Interviewer: The target is shikimate kinase from Hydrogenothermaceae: MRNIYLVGFMGSGKSTVGKLLAEKLGFRFVDIDQEIEKEEGKKIKDIFREKGESYFRDLEKRMIERFLGSKNLVVSTGGGLGADSENMRKMKENGTVIWLDTPLETVFERCKGDDERPLLKKNRKEIKELFEKRKKIYAQADIRISTEGKSPYQIVNEILGRIR

The starting minibinder is: GGGDDEDDEKEKFILQGYKDLASEYFEAVMSYVYKFKQIKAALKNDPDMSGEEREKNKKRLIELEKDIKKYTKVYKKLEKDVKELEARQ

The predicted pose of the binder on its target:
């Protein structure tokens, strides 16, 4: 069975949904950013700082190519990796890409815990701009699943119905 | 266990939300810096670039520079908030 790739903005539940989906399918769950950090022994931010953007992009490319040679994976993508047109094309050619479509308001509610919420309030326009830019790429996924008002279990069941 | 355990789990959830959002911005800034460098190199090194394409690329550099500055400011504020939330943990 071909790999399943989960894309979506932060707060979409890619990791939680991905782990449960992998369990239900008997697949292995993989988080790309965690695999890169494990292989390099460094946080992604430190990789960028010490070795630069080109080196990191080569790591991503090698990691994606490794997954292209595998099967029976549920892969959680980082927001930047899943919002890249070239990566989206490669994932769609290799497997099924599922966009976990979560409203921007849910993203703000997830970060809501500060009484004033001053950062989110002051920067709402910029956050919306990034969200909308990434959404344009996510929308190229094979399957869109709206997450609003649904538990991870409900989302996984919907995915299972769409891929079988 | 009651409310205190649930409050701790809620605070960890919120902290992870801020970390995830900071990561989104970090990746966006790095992508824009990469594109900026590519366009700047093309302007310098591409002898076949038309005058119209050259002006279009110069405008793209201006817009990328604005986005890099804007998103870097948001990223730095998010990182400050993450550090403050971690200190409360």
């Amino acid at each position: 069975m071909r790999n399943i790739y989960l894309v979506g903005f932060m707060g979409s539940g890619k990791s939680t949904v991905g782990k449960l989906l992998a369990e239900k399918l008997g697949f292995r769950f993989v988080d790309i950013d965690q695999e890169i950090e494990k292989e390099e022994g460094k946080k992604i931010k430190d990789i960028f700082r010490e070795k630069g953007e080109s080196y990191f992009r080569d790591l991503e490319k090698r990691m994606i190519e490794r997954f292209l040679g595998s099967k029976n994976l549920v892969v959680s993508t980082g927001g930047g990796l899943g919002a890249d047109s070239e990566n989206m094309r490669k994932m769609k050619e290799n497997g099924t890409v599922i966009w976990l479509d979560t409203p921007l308001e849910t993203v703000f509610e997830r970060c809501k815990g500060d009484d004033e919420r001053p950062l989110l309030k002051k920067n709402r326009k910029e956050i919306k701009e990034l969200f909308e830019k990434r959404k344009k790429i996510y929308a190229q996924a094979d399957i869109r699943i709206s997450t609003e008002g649904k538990s991870p279990y409900q989302i996984v069941n919907e995915i299972l119905g769409r891929i079988r | 266990g009651g409310g205190d355990d649930e409050d701790d789990e809620k605070e960890k959830f919120i902290l992870q939300g801020y970390k995830d959002l900071a990561s989104e911005y970090f990746e966006a800034v790095m992508s824009y810096v990469y594109k900026f460098k590519q366009i700047k190199a093309a302007l310098k090194n591409d002898p076949d670039m038309s005058g119209e394409e050259r002006e279009k690329n110069k405008k793209r550099l201006i817009e990328l520079e604005k986005d890099i500055k804007k998103y870097t400011k948001v990223y730095k504020k998010l990182e400050k908030d993450v550090k403050e939330l971690e200190a409360r943990q």

All structures and binding outcomes here are computed predictions, not laboratory measurements.

What does Y71H do in the binder's second helix?

Designer: Predicted affinity stays about level. Y71 rests against target E126, whereas histidine only grazes target L130. The tyrosine's contact seems dispensable, but the starting design remains the parent sequence.

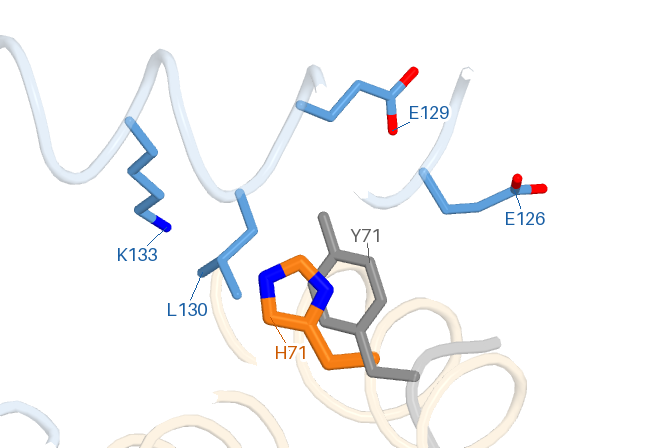
Y71H near target E126 and L130, with the old side chain gray, the new one orange and target residues blue. The close-ups each come from a single predicted structure, whose polar contacts are dashed; some don't hold up in repeat predictions, and the text doesn't count them.

Interviewer: And E24Y, in the first helix?

Designer: Predicted affinity falls. E24 lies against target F9 and M10, hydrogen bonds to the M10 backbone and forms a salt bridge with target R134. The candidate has no reliable pose, but a bulky, neutral ring would presumably give up that charge pairing. E24 stays.

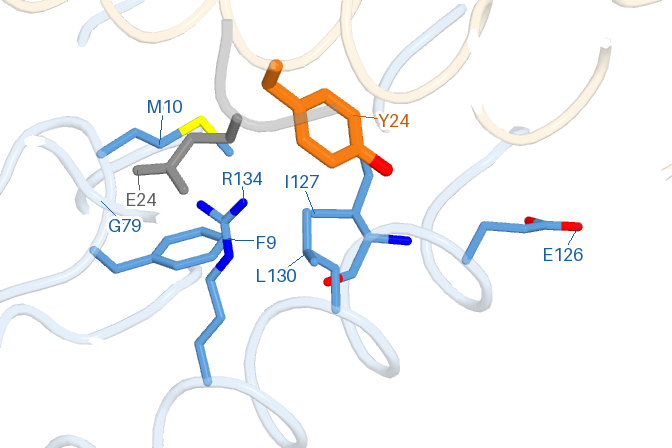
E24Y beside target F9, M10 and R134.

Interviewer: What about E27Y, one turn along?

Designer: It raises predicted affinity. Glutamate hydrogen bonds to the backbone of target G80 but sits near the similarly charged D33. Tyrosine hydrogen bonds to target D33 and fits against it, I44, G79 and G80, while binder M30 gains contact with target F56. Exchanging repulsion for a hydrogen bond and packing probably explains the rise. This becomes the parent sequence.

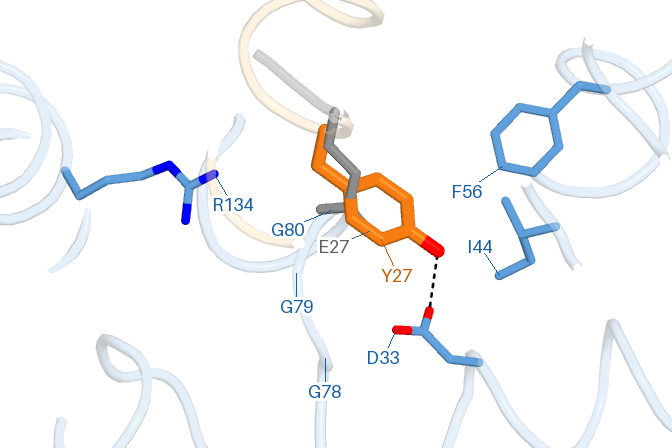
E27Y among target D33, I44, G79 and G80.

Interviewer: How does E24K fare on that background?

Designer: Predicted affinity falls sharply, so E24 is retained. The binder cannot be placed with confidence, but lysine would bring a positive charge to where glutamate pairs with target R134. Together with E24Y, this suggests the site needs an acid.

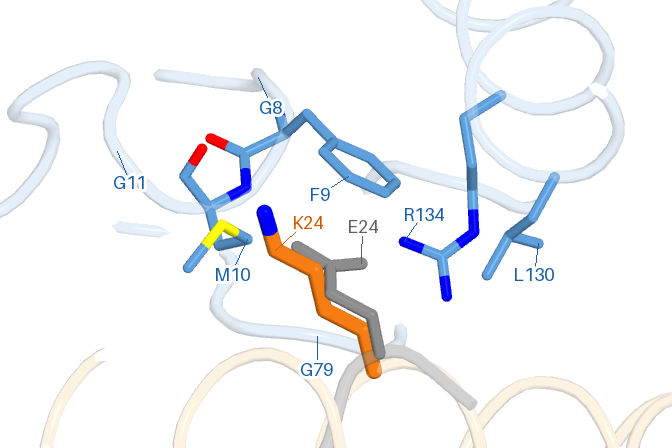
E24K laid onto the earlier design's pose, near target F9, M10 and R134.

Interviewer: What happens with F26Y?

Designer: There is a large fall in predicted affinity. F26, in the first helix, nestles against target I44, K45 and F48. An added hydroxyl may be hard to accommodate on this largely nonpolar patch, although there is no dependable pose to show it. The parent sequence keeps phenylalanine.

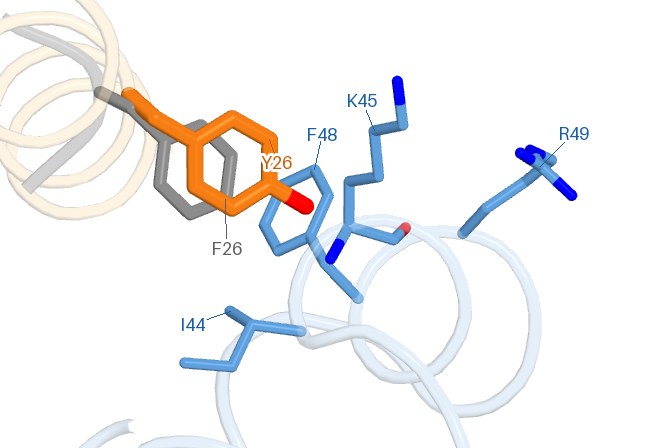
F26Y beside target I44, K45 and F48.

Interviewer: And K77V, in the second helix?

Designer: Predicted affinity falls, and the substitution is dropped. Both side chains touch target L119. Elsewhere, binder K10 gains a salt bridge with target D114 and binder Y34 reaches target S54, while binder I14 loses target K112. These mixed changes don't clearly explain the fall.

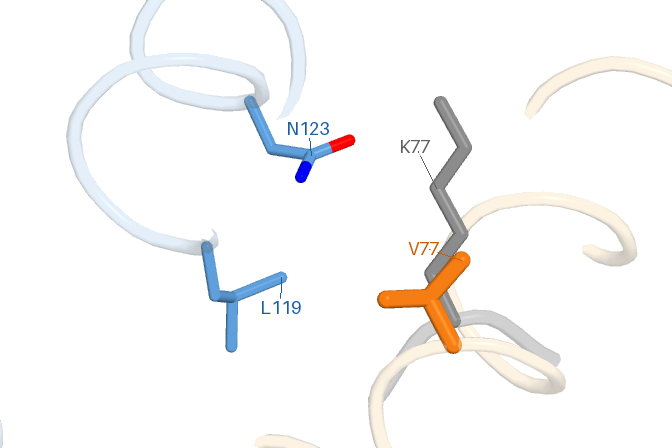
K77V near target L119 and N123.

Interviewer: What does F26H give?

Designer: Much lower predicted affinity, with no trustworthy pose. Histidine is smaller and more polar than the phenylalanine lying against target I44 and F48. Since tyrosine also fares poorly, the patch seems to prefer a ring without polar groups. F26 stays.

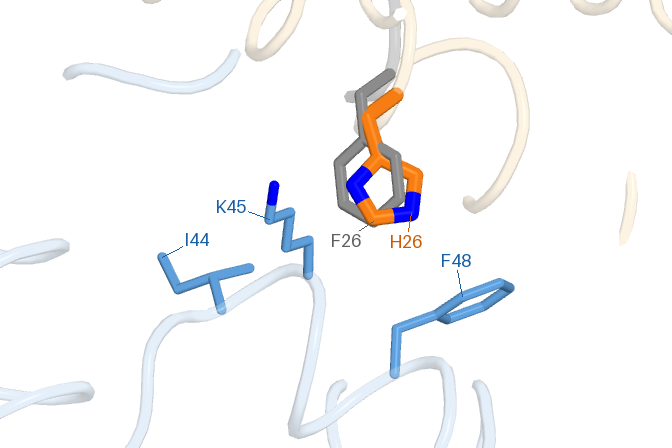
F26H beside target I44, K45 and F48.

Interviewer: How about K70R, in the second helix?

Designer: Predicted affinity hardly moves. Lysine leans on target E126 and forms a salt bridge with E129. Arginine preserves the bridge, but loses the E126 contact and approaches the positive target K133. Either base appears adequate, and lysine remains.

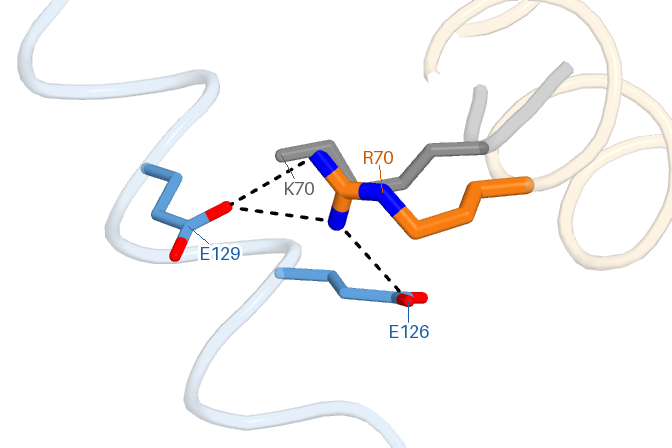
K70R near target E126 and E129.

Interviewer: And K70H?

Designer: Predicted affinity falls steeply, so K70 is kept. The pose is uncertain, but histidine is shorter and mostly neutral, and probably cannot maintain the bridge to target E129 that lysine and arginine share.

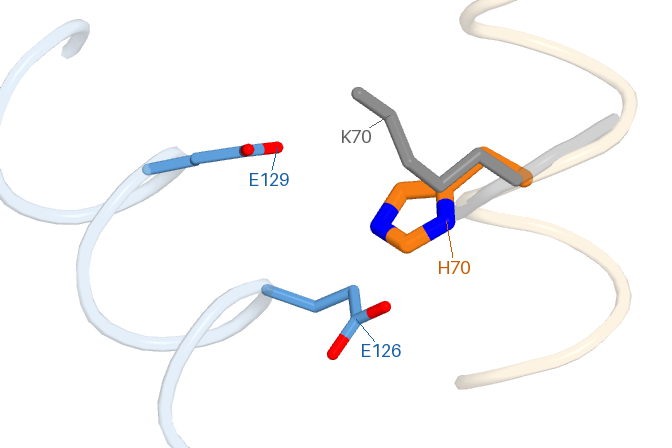
K70H laid onto the earlier design's pose, near target E126 and E129.

Interviewer: What about Y25H, in the first helix?

Designer: Predicted affinity rises greatly. Tyrosine hydrogen bonds to the backbone of target E126 and I127 and touches I127 and L130. Histidine keeps only the packing. Nearby, binder D20, L21 and S23 gain contacts with target G11, F131 and M10, respectively, though some others disappear, including binder E24's backbone hydrogen bond to target R134. The smaller ring may let the helix settle more snugly. Y25H joins E27Y in the parent sequence.

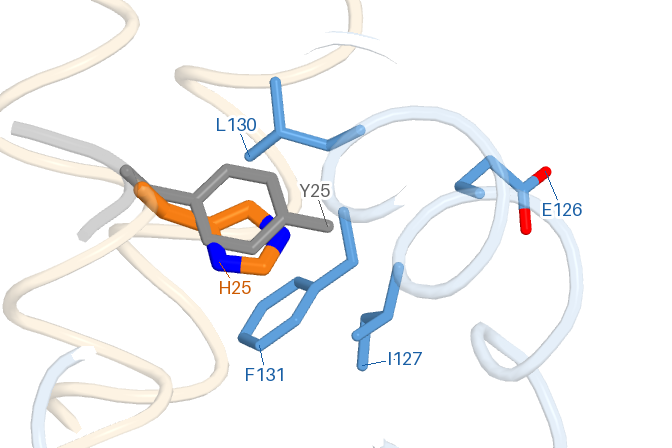
Y25H among target E126, I127, L130 and F131.

Interviewer: How does K77D fare?

Designer: Predicted affinity rises. Aspartate retains lysine's contact with target L119 and adds a salt bridge to target K122 and a hydrogen bond to N123. Valine makes neither, so these bonds probably matter more than simply removing lysine. Binder L21 and K80 also gain contacts with target C111 and L119, respectively. K77D is carried forward.

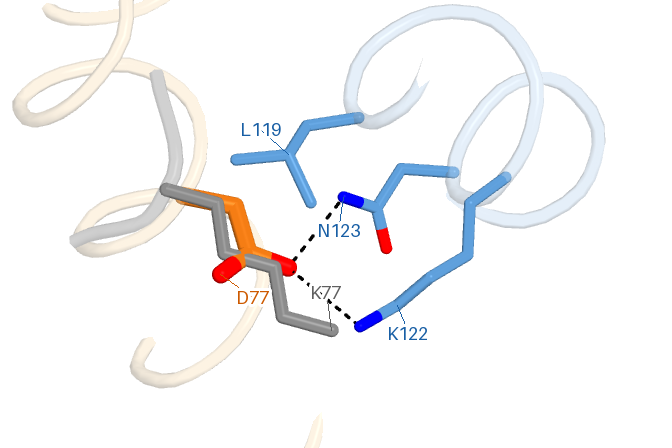
K77D beside target L119, K122 and N123.

Interviewer: And K73E, a turn away?

Designer: Predicted affinity is essentially unchanged. K73 sits near the like charge of target K122. Glutamate removes that apparent repulsion but finds no stable partner, suggesting the position contributes little. The parent sequence stands.

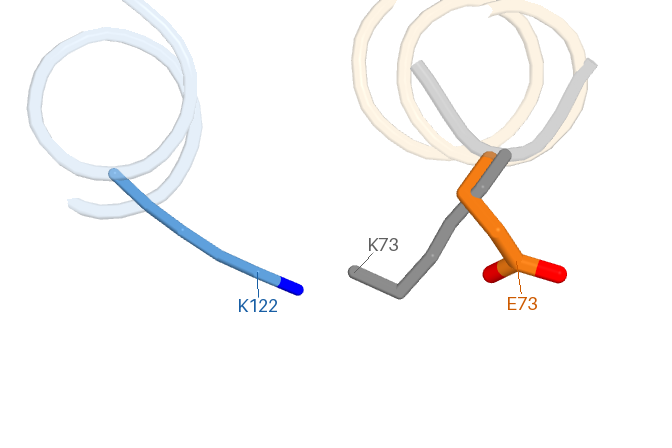
K73E near target K122.

Interviewer: What does K10E do, early in the first helix?

Designer: It leaves predicted affinity about where it is. Lysine's salt bridge with target D114 disappears, and glutamate merely brushes target G113. That bridge seems to add little, though K10 stays.

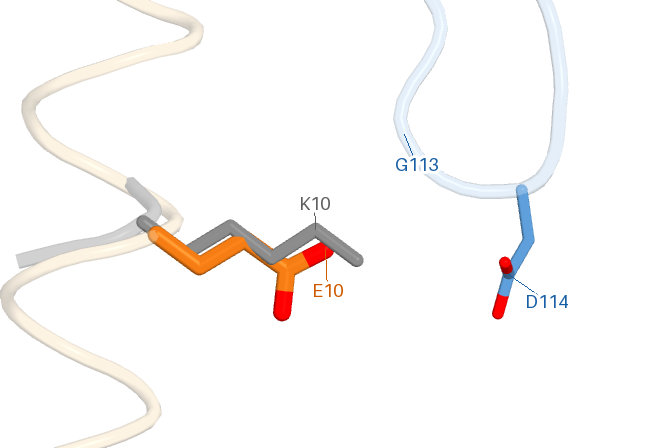
K10E near target G113 and D114.

Interviewer: And D20N, further along that helix?

Designer: Predicted affinity holds steady. Aspartate touches target M10 and G11, whereas asparagine keeps only M10, and binder A28 loses contact with target R134. The charge appears unnecessary in this background, but without a gain the substitution is left out.

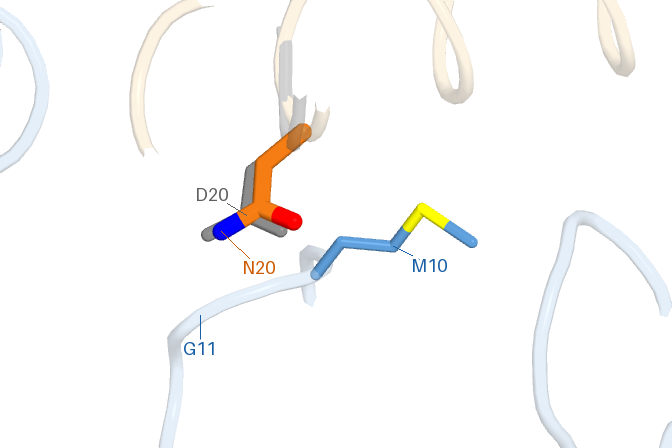
D20N beside target M10 and G11.

Interviewer: What happens with Y27F?

Designer: Predicted affinity falls a long way. Phenylalanine lacks the hydroxyl that bonds to target D33, and the binder takes a different pose, with the ring against target F9, L104, V107 and I127. The hydroxyl probably helps fix the orientation by donating a hydrogen bond, which a charged glutamate cannot do either. Y27 is retained.

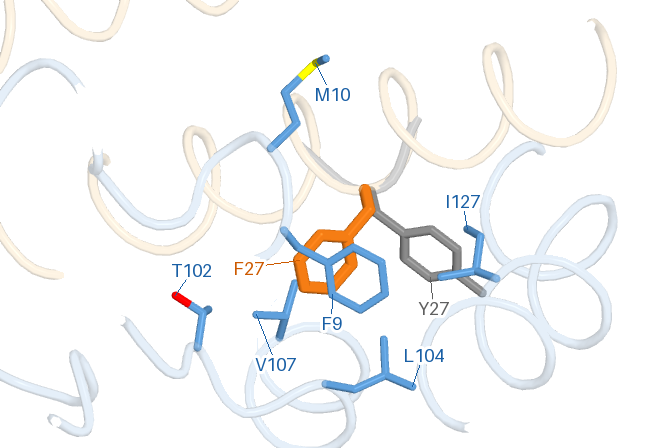
Y27F with the old binder laid onto the new pose, near target F9, L104, V107 and I127.

Interviewer: And Y18F, also in the first helix?

Designer: There is no real change in predicted affinity. Both rings lie against target C111, R117 and L120, so this hydroxyl seems optional. Binder D81 loses contact with target L119 at no evident cost, and the parent sequence stays as it is.

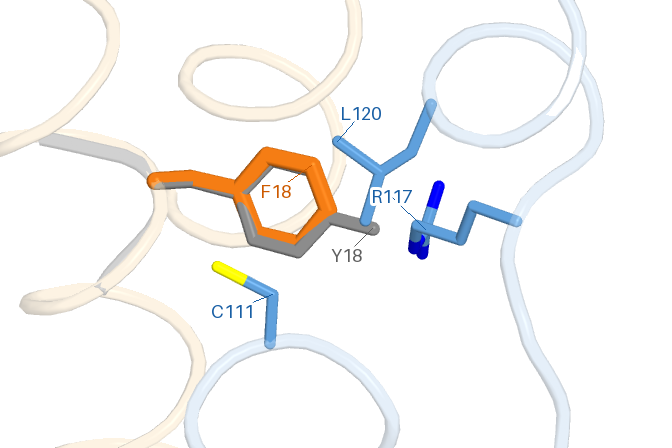
Y18F among target C111, R117 and L120.

Interviewer: Which candidate is best overall?

Designer: Y25H+E27Y+K77D, with far higher predicted affinity than the start and a confidently modelled interface. Its sequence is: GGGDDEDDEKEKFILQGYKDLASEHFYAVMSYVYKFKQIKAALKNDPDMSGEEREKNKKRLIELEKDIKKYTKVYKDLEKDVKELEARQ

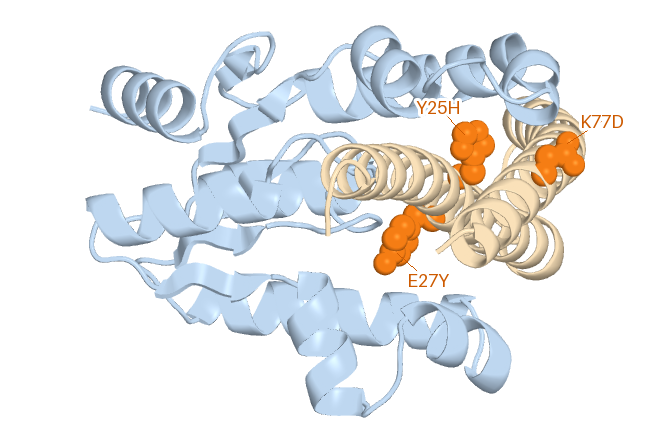
The final complex, with the target pale blue, the binder pale orange and the side chains of Y25H+E27Y+K77D as orange spheres.

Interviewer: What does this target want from a binder?

Designer: The predictions favor an interface centered on binder positions 24 to 27. They call for glutamate at 24 to meet target R134 and the M10 backbone, and histidine over tyrosine at 25, against target I127 and L130. Phenylalanine suits 26, beside target F48, while tyrosine at 27 both packs and hydrogen bonds to target D33.

On the second helix, they favor complementary charges: lysine or arginine at 70 for target E129, and aspartate at 77 for target K122 and N123. Binder positions 10, 18, 20, 71 and 73 tolerate the substitutions tried, so a visible contact is not necessarily an important one.

The predictions argue against losing the acid at 24, polar rings at 26, glutamate or phenylalanine at 27, histidine at 70 and valine at 77.